Scientist: The target is related to monothiol glutaredoxin-4 from Hanseniaspora, and the sequence may cover only one domain of it. The binder is a minibinder of 83 residues.
Target sequence: MPLFEITSNKQFTELSSANPSTLKTLFFYADWAHNCAQAIENYKKTSEQYPENEFFSIDAEANPEISEIFDISAVPYYIFIKESSIIKELSSADPQEFLNTYKQVIASQSASDNKSTSKSSDDEEEEETEEQLNERLKQLTAAAPVMLFMKGTPSEPKCGFSRQMVGILREHQVRFGFFDILKDDTVRQGLKKFSDWPTFPQLYINGELVGGLDIIKESLEEDPEFFTQSLAN
Starting binder sequence: SSYRFRNINFILIQLVIKLLDMLPDEVRRRIKRVMRRFRKGEDPEEVLEEMIEILREFLRDYGPDEETRRLVEILIRFLERQR

Backbone model:
């Protein structure tokens, strides 16, 4: 019957550790996100309809470390927990999509006595946003003749691999556009699937993935004119 | 084996969040960086080993109080059982 508004790390860990057999839902929201207003009201109504389950409301900005550990990059966001395991996650601004997902989660819990726990709870549909995302990624990867997707910016890289890639491009006098994937997790995660390449930095030439740092180093060792030849076409 | 890592995801997250309040800023940043890799689905064995290494270094180099040391040792043992 509890809808818990989380205000500290300690409160979160104490409340979420209790009653591990109880289905728990985490709801991440932010006041600056206009798409959260309906989600907040719907979440509260849902919590009142299922008083046997536990509901956690987490203002992502007021709880920055919790949000960072869960890697929350968009709101509203939902995480479903049973038996101390994350069984499903949902990124959606549509209250009806949350309700449908919640009912599916509850139904699978009722049927779990039949030792059907081997089914994956992550196989649900996603979205219309995937097609829109792929189109946006095609545009981003081709936005300049050379595009670098990196952690941070060329003037302030946030990881050593991104810093080294920037250094290589500057050393070879390659002009490049860039995108800081730490500022847009949808692009970050989408590029991994889009390119079938799981790490950053990622370098694209004329809209085609060349690779990450190791591939670029290898290409330059084999051909010191790699960039000149790649860009001459 | 992949089911074991799914089952511990929330327990690990809870333990890490509890510990963050007790850590110096440098150690907190390192742990948060490793946890982001875990949540993004990077190699879970590499993440486990890196986390264990950070925590052992913390115990060795910072000499924390008894309460902090005990919680860190609990977390290290938890991580070691997941190997």
């Amino acid at each position: 019957m509890p809808l818990f508004e989380i205000t500290s790390n300690k409160q979160f860990t104490e409340l979420s550790s209790a009653n591990p057999s109880t289905l728990k839902t985490l709801f991440f929201y932010a006041d600056w996100a206009h798409n959260c207003a309906q989600a907040i009201e719907n979440y509260k109504k849902t919590s009142e309809q299922y008083p046997e389950n536990e509901f956690f409301s987490i203002d992502a900005e007021a709880n920055p470390e919790i949000s960072e550990i869960f890697d929350i990059s968009a709101v509203p966001y939902y995480i479903f927990i049973k038996e101390s395991s994350i069984i499903k996650e949902l990124s959606s601004a549509d209250p009806q999509e949350f309700l449908n997902t919640y009912k599916q989660v509850i139904a699978s819990q009722s049927a779990s006595d039949n030792k059907s726990t081997s089914k994956s709870s992550d196989d649900e549909e996603e979205e219309e946003t995937e097609e829109q995302l792929n189109e946006r990624l095609k545009q981003l990867t081709a936005a300049a003749p050379v595009m670098l997707f990196m952690k941070g910016t060329p003037s302030e890289p946030k990881c050593g691999f991104s810093r080294q890639m920037v250094g290589i491009l500057r050393e070879h006098q390659v002009r490049f556009g860039f995108f800081d994937i730490l500022k847009d997790d949808t692009v970050r995660q989408g590029l991994k699937k889009f390119s079938d390449w799981p790490t950053f930095p990622q370098l694209y030439i004329n809209g085609e993935l060349v690779g990450g740092l190791d591939i670029i180093k290898e290409s330059l060792e084999e051909d010191p004119e790699f960039f000149t030849q790649s860009l001459a076409n | 084996s992949s089911y074991r890592f799914r089952n511990i995801n929330f327990i690990l997250i809870q333990l890490v969040i509890k510990l963050l309040d007790m850590l110096p800023d440098e150690v907190r940043r390192r742990i948060k960086r490793v946890m982001r890799r875990f949540r993004k689905g990077e190699d879970p064995e590499e993440v486990l080993e890196e986390m264990i290494e950070i925590l052992r270094e913390f115990l060795r180099d910072y000499g924390p109080d008894e309460e902090t040391r005990r919680l860190v040792e609990i977390l290290i043992r938890f991580l070691e059982r997941q190997r």
Where on the target does the binder sit?

Colleague: On a surface built from helices, strands and loops. It has a greasy patch, with F12, I66, I69, F70 and I81 of the target, and acids around it: E65, E68, D71 and E89. Farther along are basic residues, K151, R188 and K192. The binder's helix 1 lays F10, I13, I17 and L20 on the greasy patch, while its helix 2 brings R28, K32, R36 and R39 to the acids.

Scientist: How should I read the comparisons?

Colleague: Each variant is compared with the baseline, the best design so far, and replaces it only if it ranks better. Structures and outcomes alike are computed; nothing here has been tested in the laboratory.

Scientist: Take S2->N first. S2 is in the loop before helix 1 and has no lasting contact with the target. Is this variant a better binder than the baseline?

Colleague: No, the two are predicted to be on par, so the baseline stays. N2 reaches nothing on the target either. The pose shifts somewhat, but a polar residue replacing another away from the interface probably matters little.

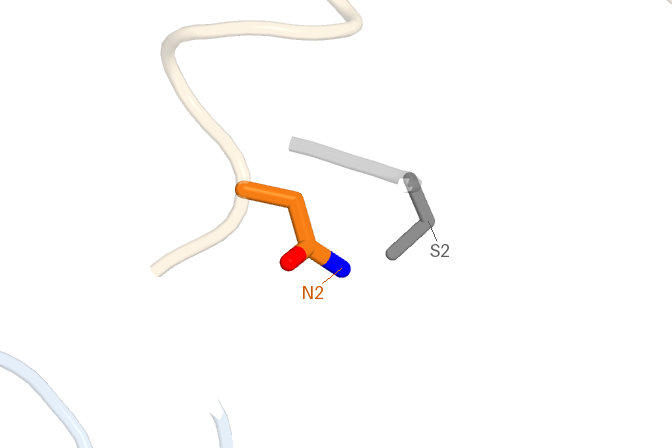
Close-up of S2->N, old side chain gray and new one orange, with the old binder laid onto the new pose; no target residue (blue elsewhere) is close enough to be drawn. Dashes in these pictures mark polar contacts in a single prediction; some don't hold up in repeat predictions, and the text doesn't count them.

Scientist: Next, D21->L. D21, on helix 1, hydrogen-bonds to the target's N9 and rests against it, but it also sits near E65, another acid. Should this variant bind worse than the baseline?

Colleague: Yes, far worse, by prediction, and the baseline is kept. L21 lies against N9 and K10 of the target, but the hydrogen bond is gone, and the binder's R28 loses its salt bridge with E65. Leucine removes the clash of like charges, yet it cannot replace a polar partner for N9, which is the likelier reason for the loss.

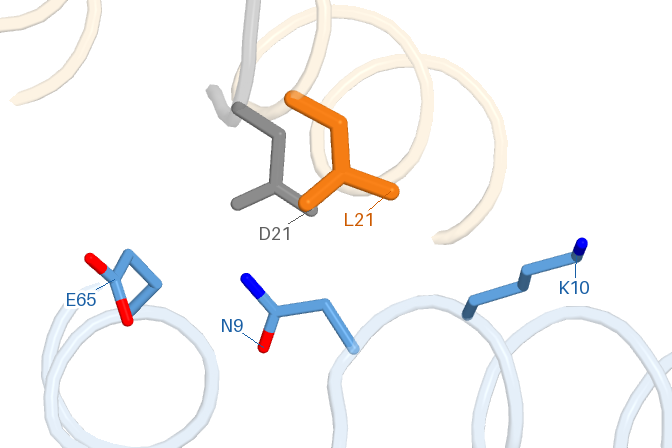
Close-up of D21->L with target residues N9, K10 and E65.

Scientist: Now L20->I + K32->R + R39->V. L20 packs against E65 and I69. K32 pairs with E65 and E68 and also covers I69. R39 hydrogen-bonds to the backbone of F70, lies on F70 and D71, and pairs with E89. Is the variant expected to keep, gain or lose binding?

Colleague: It is likely to lose binding, so the baseline doesn't change. I20 and V39 make only light contacts. R32 keeps both salt bridges but no longer covers I69. Valine has no charge to offer E89, which may contribute, but the three edits can't be separated.

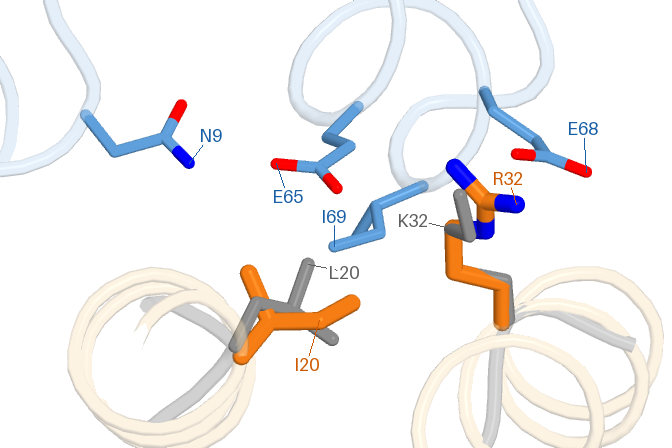
Close-up of K32->R and L20->I with target residues N9, E65, E68 and I69, the old binder laid onto the new pose.

Scientist: What about R6->K + I11->F + D21->N? R6 grazes S85, I86, I87 and S121, I11 rests on S84, and D21 has the N9 contacts we discussed. Does this variant bind more tightly than the baseline?

Colleague: No; predicted binding is weaker, and the baseline stands. K6, F11 and N21 all touch the target only lightly. Binder F10 gains S85, and the binder's own N9 gains a hydrogen bond to the backbone of I86. Against that, the D21 hydrogen bond and the R28 salt bridge with E65 disappear. Those polar losses may outweigh the gains, though no single edit can be blamed.

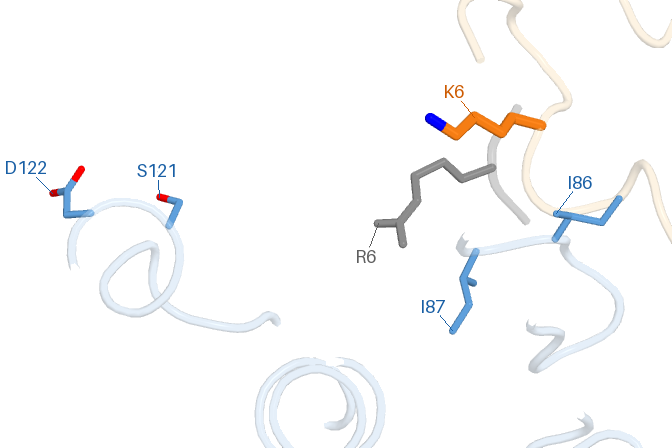
Close-up of R6->K with target residues I86, I87, S121 and D122.

Scientist: Then R6->L + R28->Y. R6 has the same light contacts, and R28, on helix 2, forms a salt bridge with E65. How does the pair alter the interaction?

Colleague: The interaction is predicted to be diminished, and the baseline remains. L6 still grazes S85 and I86, and Y28 hydrogen-bonds to E68. But L20 leaves I69, D21 loses its hydrogen bond to N9, and K32 loses its pairing with E65. Tyrosine lacks the positive charge that suited E65, a plausible part of the cause.

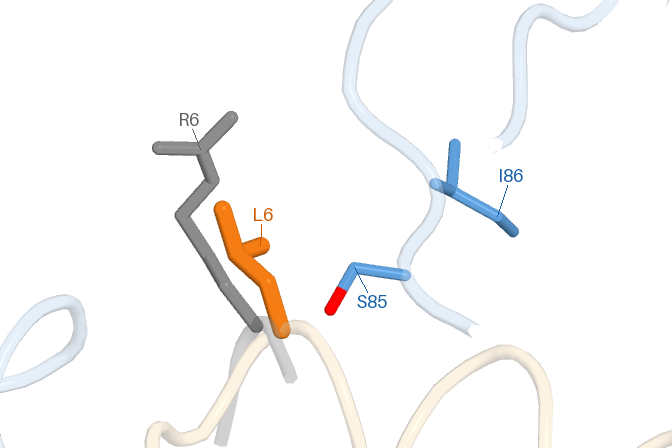
Close-up of R6->L with target residues S85 and I86, the old binder laid onto the new pose.

Scientist: K32->I comes alone. K32 pairs with E65 and E68 and lies over E68 and I69. Does losing that charge enhance binding?

Colleague: Yes, it is predicted to enhance binding, and this variant becomes the baseline. I32 packs against E65, E68 and I69, while the neighboring R36 now lies on E68 and pairs with D71. A greasy side chain probably suits I69 better, with nearby arginines still answering the acids.

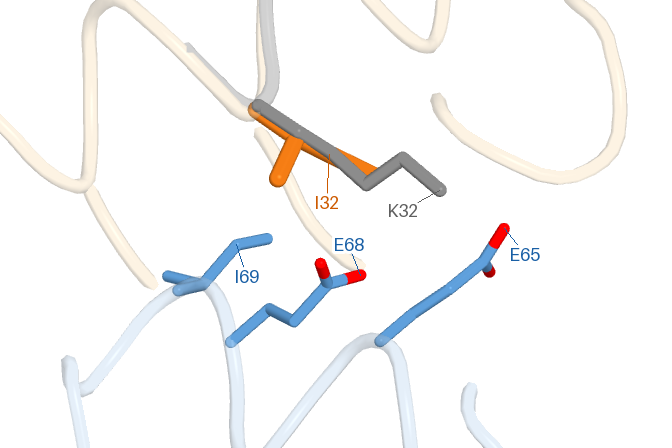
Close-up of K32->I with target residues E65, E68 and I69, the old binder laid onto the new pose.

Scientist: On that new baseline, consider Y3->P + R6->L + P44->Q. Y3 and P44 don't reach the target, and R6 only brushes S85. Is it a better binder?

Colleague: No, they're predicted to be on par, so I32 is carried forward without these edits. P3 and Q44 remain out of reach, and L6 only brushes I86. With so little contact before or after, a small effect is unsurprising.

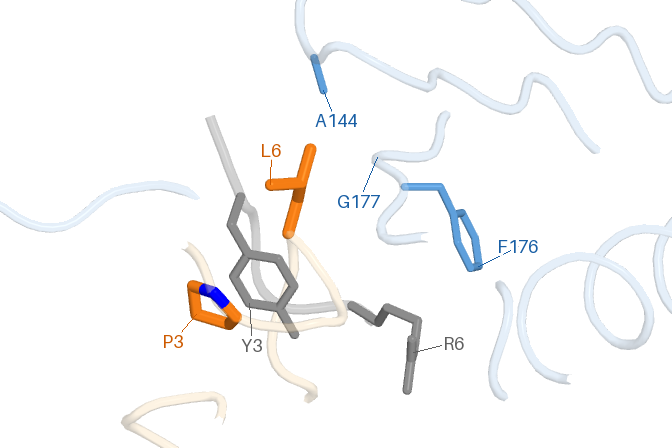
Close-up of R6->L and Y3->P with target residues A144, F176 and G177, the old binder laid onto the new pose.

Scientist: S2->N returns, now with K40->R. S2 is still idle, and K40, on helix 2, lies against D71. Should this variant bind worse than the baseline?

Colleague: No, it should bind better, according to the predictions, and both edits are carried forward. N2 touches nothing. R40 keeps the contact with D71 and adds a salt bridge to it. That opposite-charge pairing is the likelier source of the gain, since S2->N alone made no difference on the starting design.

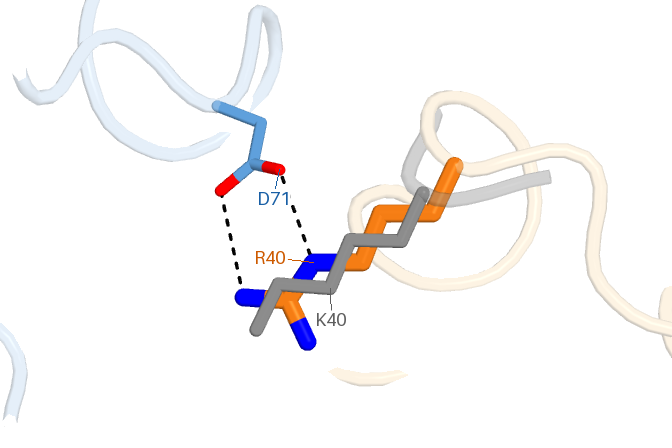
Close-up of K40->R with target residue D71, the old binder laid onto the new pose.

Scientist: V34->A is another helix 2 edit, at a residue without target contacts. Keep, gain or lose?

Colleague: Likely to keep its binding, so the baseline is unchanged. A34 makes no contact either. The side chain is smaller, but the interface apparently doesn't depend on it.

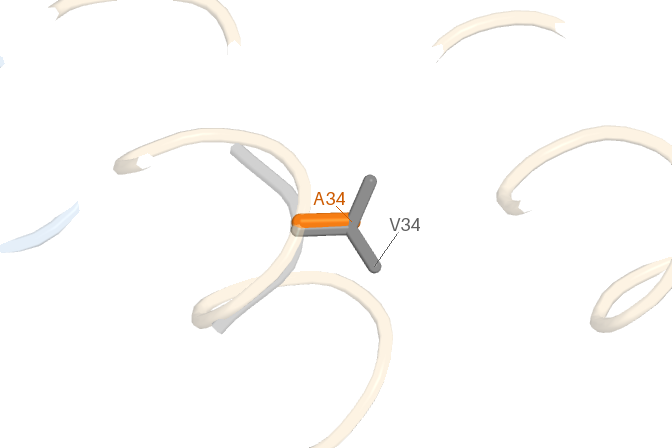
Close-up of V34->A, the old binder laid onto the new pose; no target residue is close enough to be drawn.

Scientist: And E49->M, on helix 3? E49 is also away from the target. Does the variant bind more tightly?

Colleague: No, predicted binding is essentially unchanged, and E49 stays in the baseline. M49 finds no partner on the target. Swapping charge for grease here probably has little to act on.

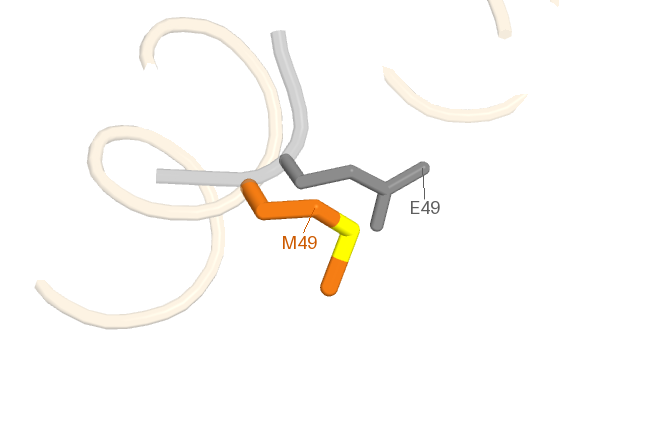
Close-up of E49->M; no target residue is close enough to be drawn.

Scientist: Next is S1->A + R28->P. S1 touches nothing, while R28 holds its salt bridge with E65. How is the interaction altered?

Colleague: It is predicted to be diminished, so the baseline keeps R28. Neither A1 nor P28 contacts the target. Proline has no charge to pair with E65, and that lost salt bridge is the most visible explanation, although the edits came together.

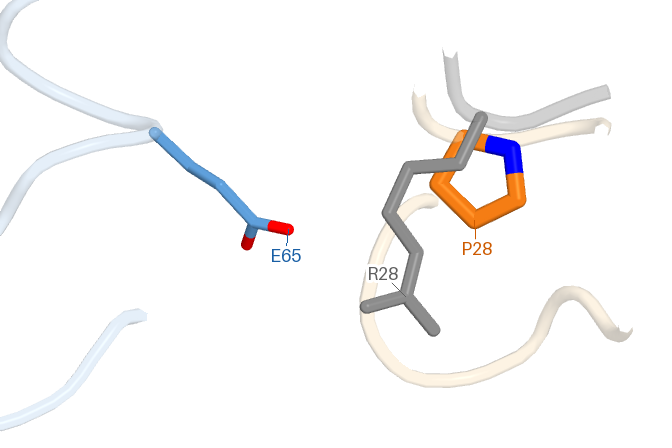
Close-up of R28->P with target residue E65.

Scientist: Now S1->A + F10->L + R28->V. S1 is idle, and R28 pairs with E65. F10, on helix 1, packs against F12, S16, F70, I81 and S84. Does this variant enhance binding?

Colleague: No, it is predicted to reduce binding, and the baseline holds. L10 keeps I81 and S84 and gains a backbone-to-backbone hydrogen bond with S84, but it loses F12, S16 and F70. V28 barely meets E65. Q14 exchanges its hydrogen bond to S17 for simple packing, and K18 leaves T13. The smaller, non-aromatic leucine and the missing charge at 28 may both contribute; their shares are unknown.

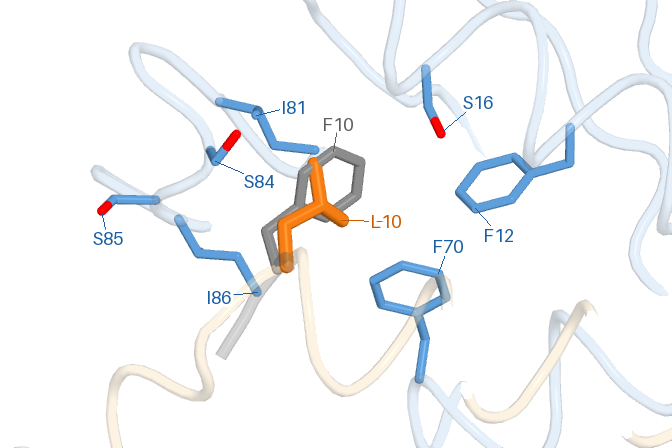
Close-up of F10->L with target residues F12, S16, F70, I81, S84, S85 and I86.

Scientist: What of G63->N + L71->A? G63 is in a loop and L71 on helix 4, both clear of the target. Is this a better binder?

Colleague: No, the prediction puts them on par, and neither edit is adopted. N63 and A71 stay clear of the target. Elsewhere, the backbone of R6 gains a hydrogen bond to S85, and the binder's N9 packs against I86. Those small additions evidently don't change the ranking.

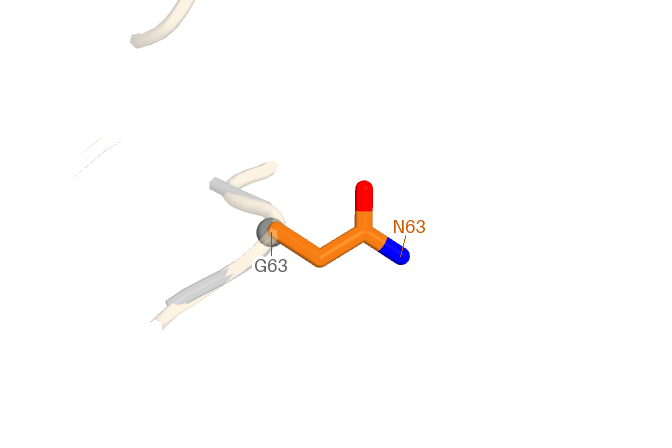
Close-up of G63->N, the old binder laid onto the new pose; no target residue is close enough to be drawn.

Scientist: Then S1->E + R6->Q + I32->L. S1 is idle, R6 grazes I86 and I87, and I32 packs against E65, E68 and I69. Should this bind worse than the baseline?

Colleague: Yes, worse than the baseline, by prediction, so I32 stays. E1 and Q6 touch nothing. L32 meets the same three residues as I32, so contacts at that position don't explain the drop. Nearby, L20 leaves I69, and R36 trades its D71 salt bridge for one with E68. That rearrangement may matter, but no edit can be singled out.

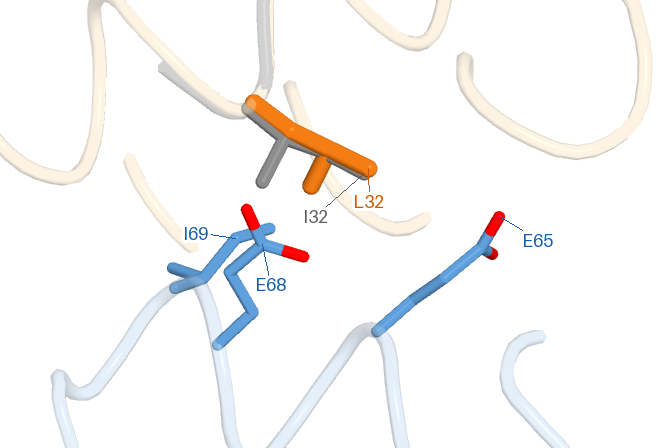
Close-up of I32->L with target residues E65, E68 and I69.

Scientist: K18->Y + F38->L + R83->L is next. K18, on helix 1, packs against T13. F38 and R83 have no target contacts. Keep, gain or lose?

Colleague: Likely to gain binding, and all three edits enter the baseline. Y18 still packs against T13, and L38 and L83 remain out of contact. The pose shifts, and the binder's D43 now touches K151 and L182 and forms a salt bridge with K151. That new pairing of opposite charges may help, but the gain can't be assigned to one edit.

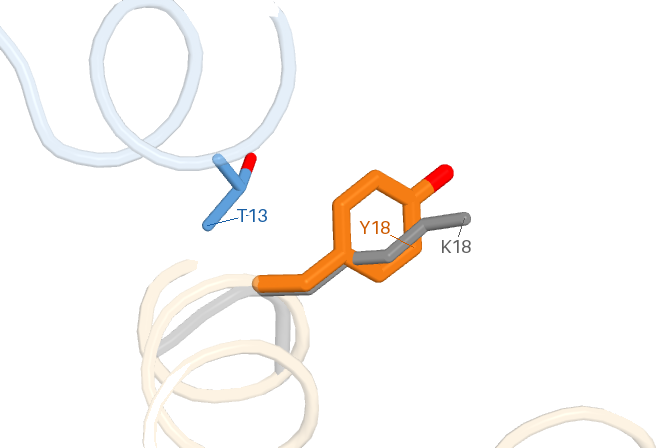
Close-up of K18->Y with target residue T13, the old binder laid onto the new pose.

Scientist: Now E45->D + L79->I. E45, on helix 3, pairs with R188 and K192, packs on R188 and hydrogen-bonds to Q189. L79 is idle. Does the variant bind more tightly?

Colleague: No, binding is predicted to be essentially unchanged, so E45 and L79 remain. D45 has the same charge on a shorter side chain and loses every contact; I79 has none. E46 also loses its salt bridge with K151, I13 leaves I69, and I17 leaves T13. F10 gains a backbone-to-backbone hydrogen bond with S84, and the backbone of Q14 gains one to T13. These may compensate, but the contacts don't really explain the tie.

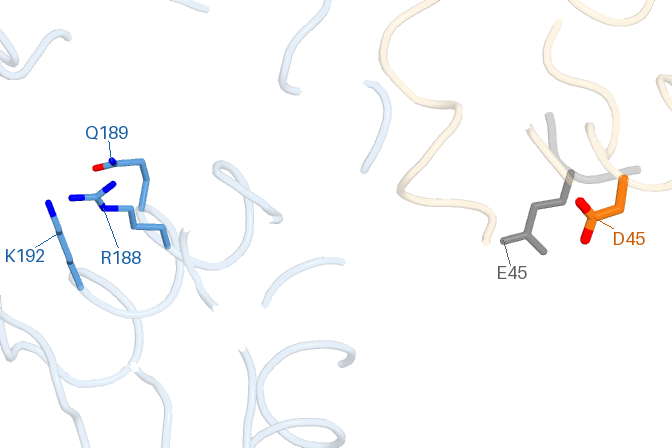
Close-up of E45->D with target residues R188, Q189 and K192.

Scientist: How does R29->Q alter the interaction? R29 is on helix 2 but makes no lasting target contact.

Colleague: It is predicted to leave the interaction unaltered, and the baseline keeps R29. Q29 just grazes E68. Losing a charge that had no partner on the target probably costs little.

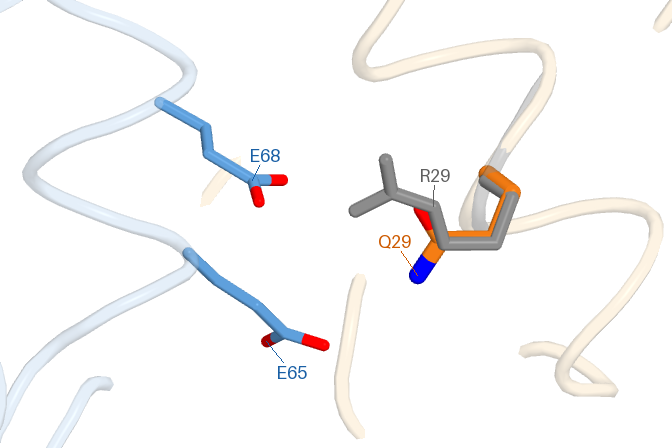
Close-up of R29->Q with target residues E65 and E68.

Scientist: And I8->V + I74->T? I8 is on helix 1 and I74 on helix 4, neither touching the target. Does the variant enhance binding?

Colleague: No, binding is predicted to be unaltered, and the baseline stands. V8 and T74 make no target contacts, so the interface has little reason to respond.

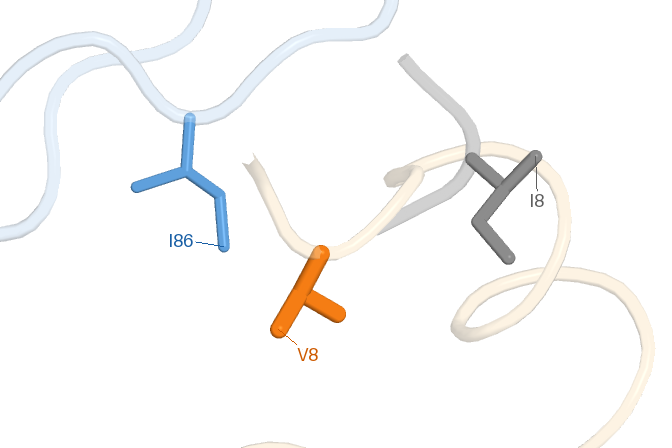
Close-up of I8->V with target residue I86, the old binder laid onto the new pose.

Scientist: Which design is best overall, then?

Colleague: The baseline carrying S2->N, K18->Y, K32->I, F38->L, K40->R and R83->L. It is predicted to bind far better than the starting design.
Final binder sequence: SNYRFRNINFILIQLVIYLLDMLPDEVRRRIIRVMRRLRRGEDPEEVLEEMIEILREFLRDYGPDEETRRLVEILIRFLERQL

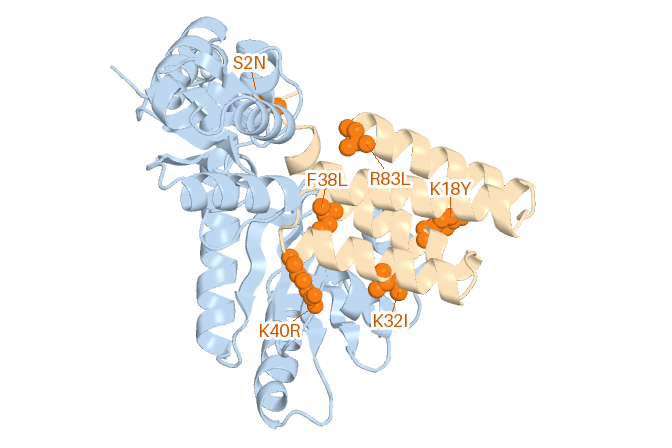
The whole final complex, target pale blue and binder pale orange, with the side chains that differ from the start as orange spheres.

Scientist: So what does this target want from a binder?

Colleague: On helix 1, the predictions favor greasy residues at 10, 13, 17 and 20, facing the patch around F12, I66, I69, F70 and I81. An aromatic at 10 fills its site well, though leucine there was tried only alongside other edits. Position 21 should keep aspartate for N9: leucine alone is predicted to be very costly, and asparagine appears in a weaker combination. Tyrosine at 18 belongs to a favorable group, so its own value is uncertain.

On helix 2, the predictions favor isoleucine at 32 over lysine, with positive charge kept around it. Arginine at 28 suits E65; tyrosine, proline and valine there all appear in weaker variants, always with another edit. R36 and R40 answer D71, and R39 answers E89. Near the basic residues, acids at 43, 45 and 46 fit by charge, but shortening E45 has no predicted cost.

What to avoid is removing the polar partner of N9, or the positive charge facing E65, without a replacement. Edits that never reach the target, as at 34 or 49, are predicted to change little.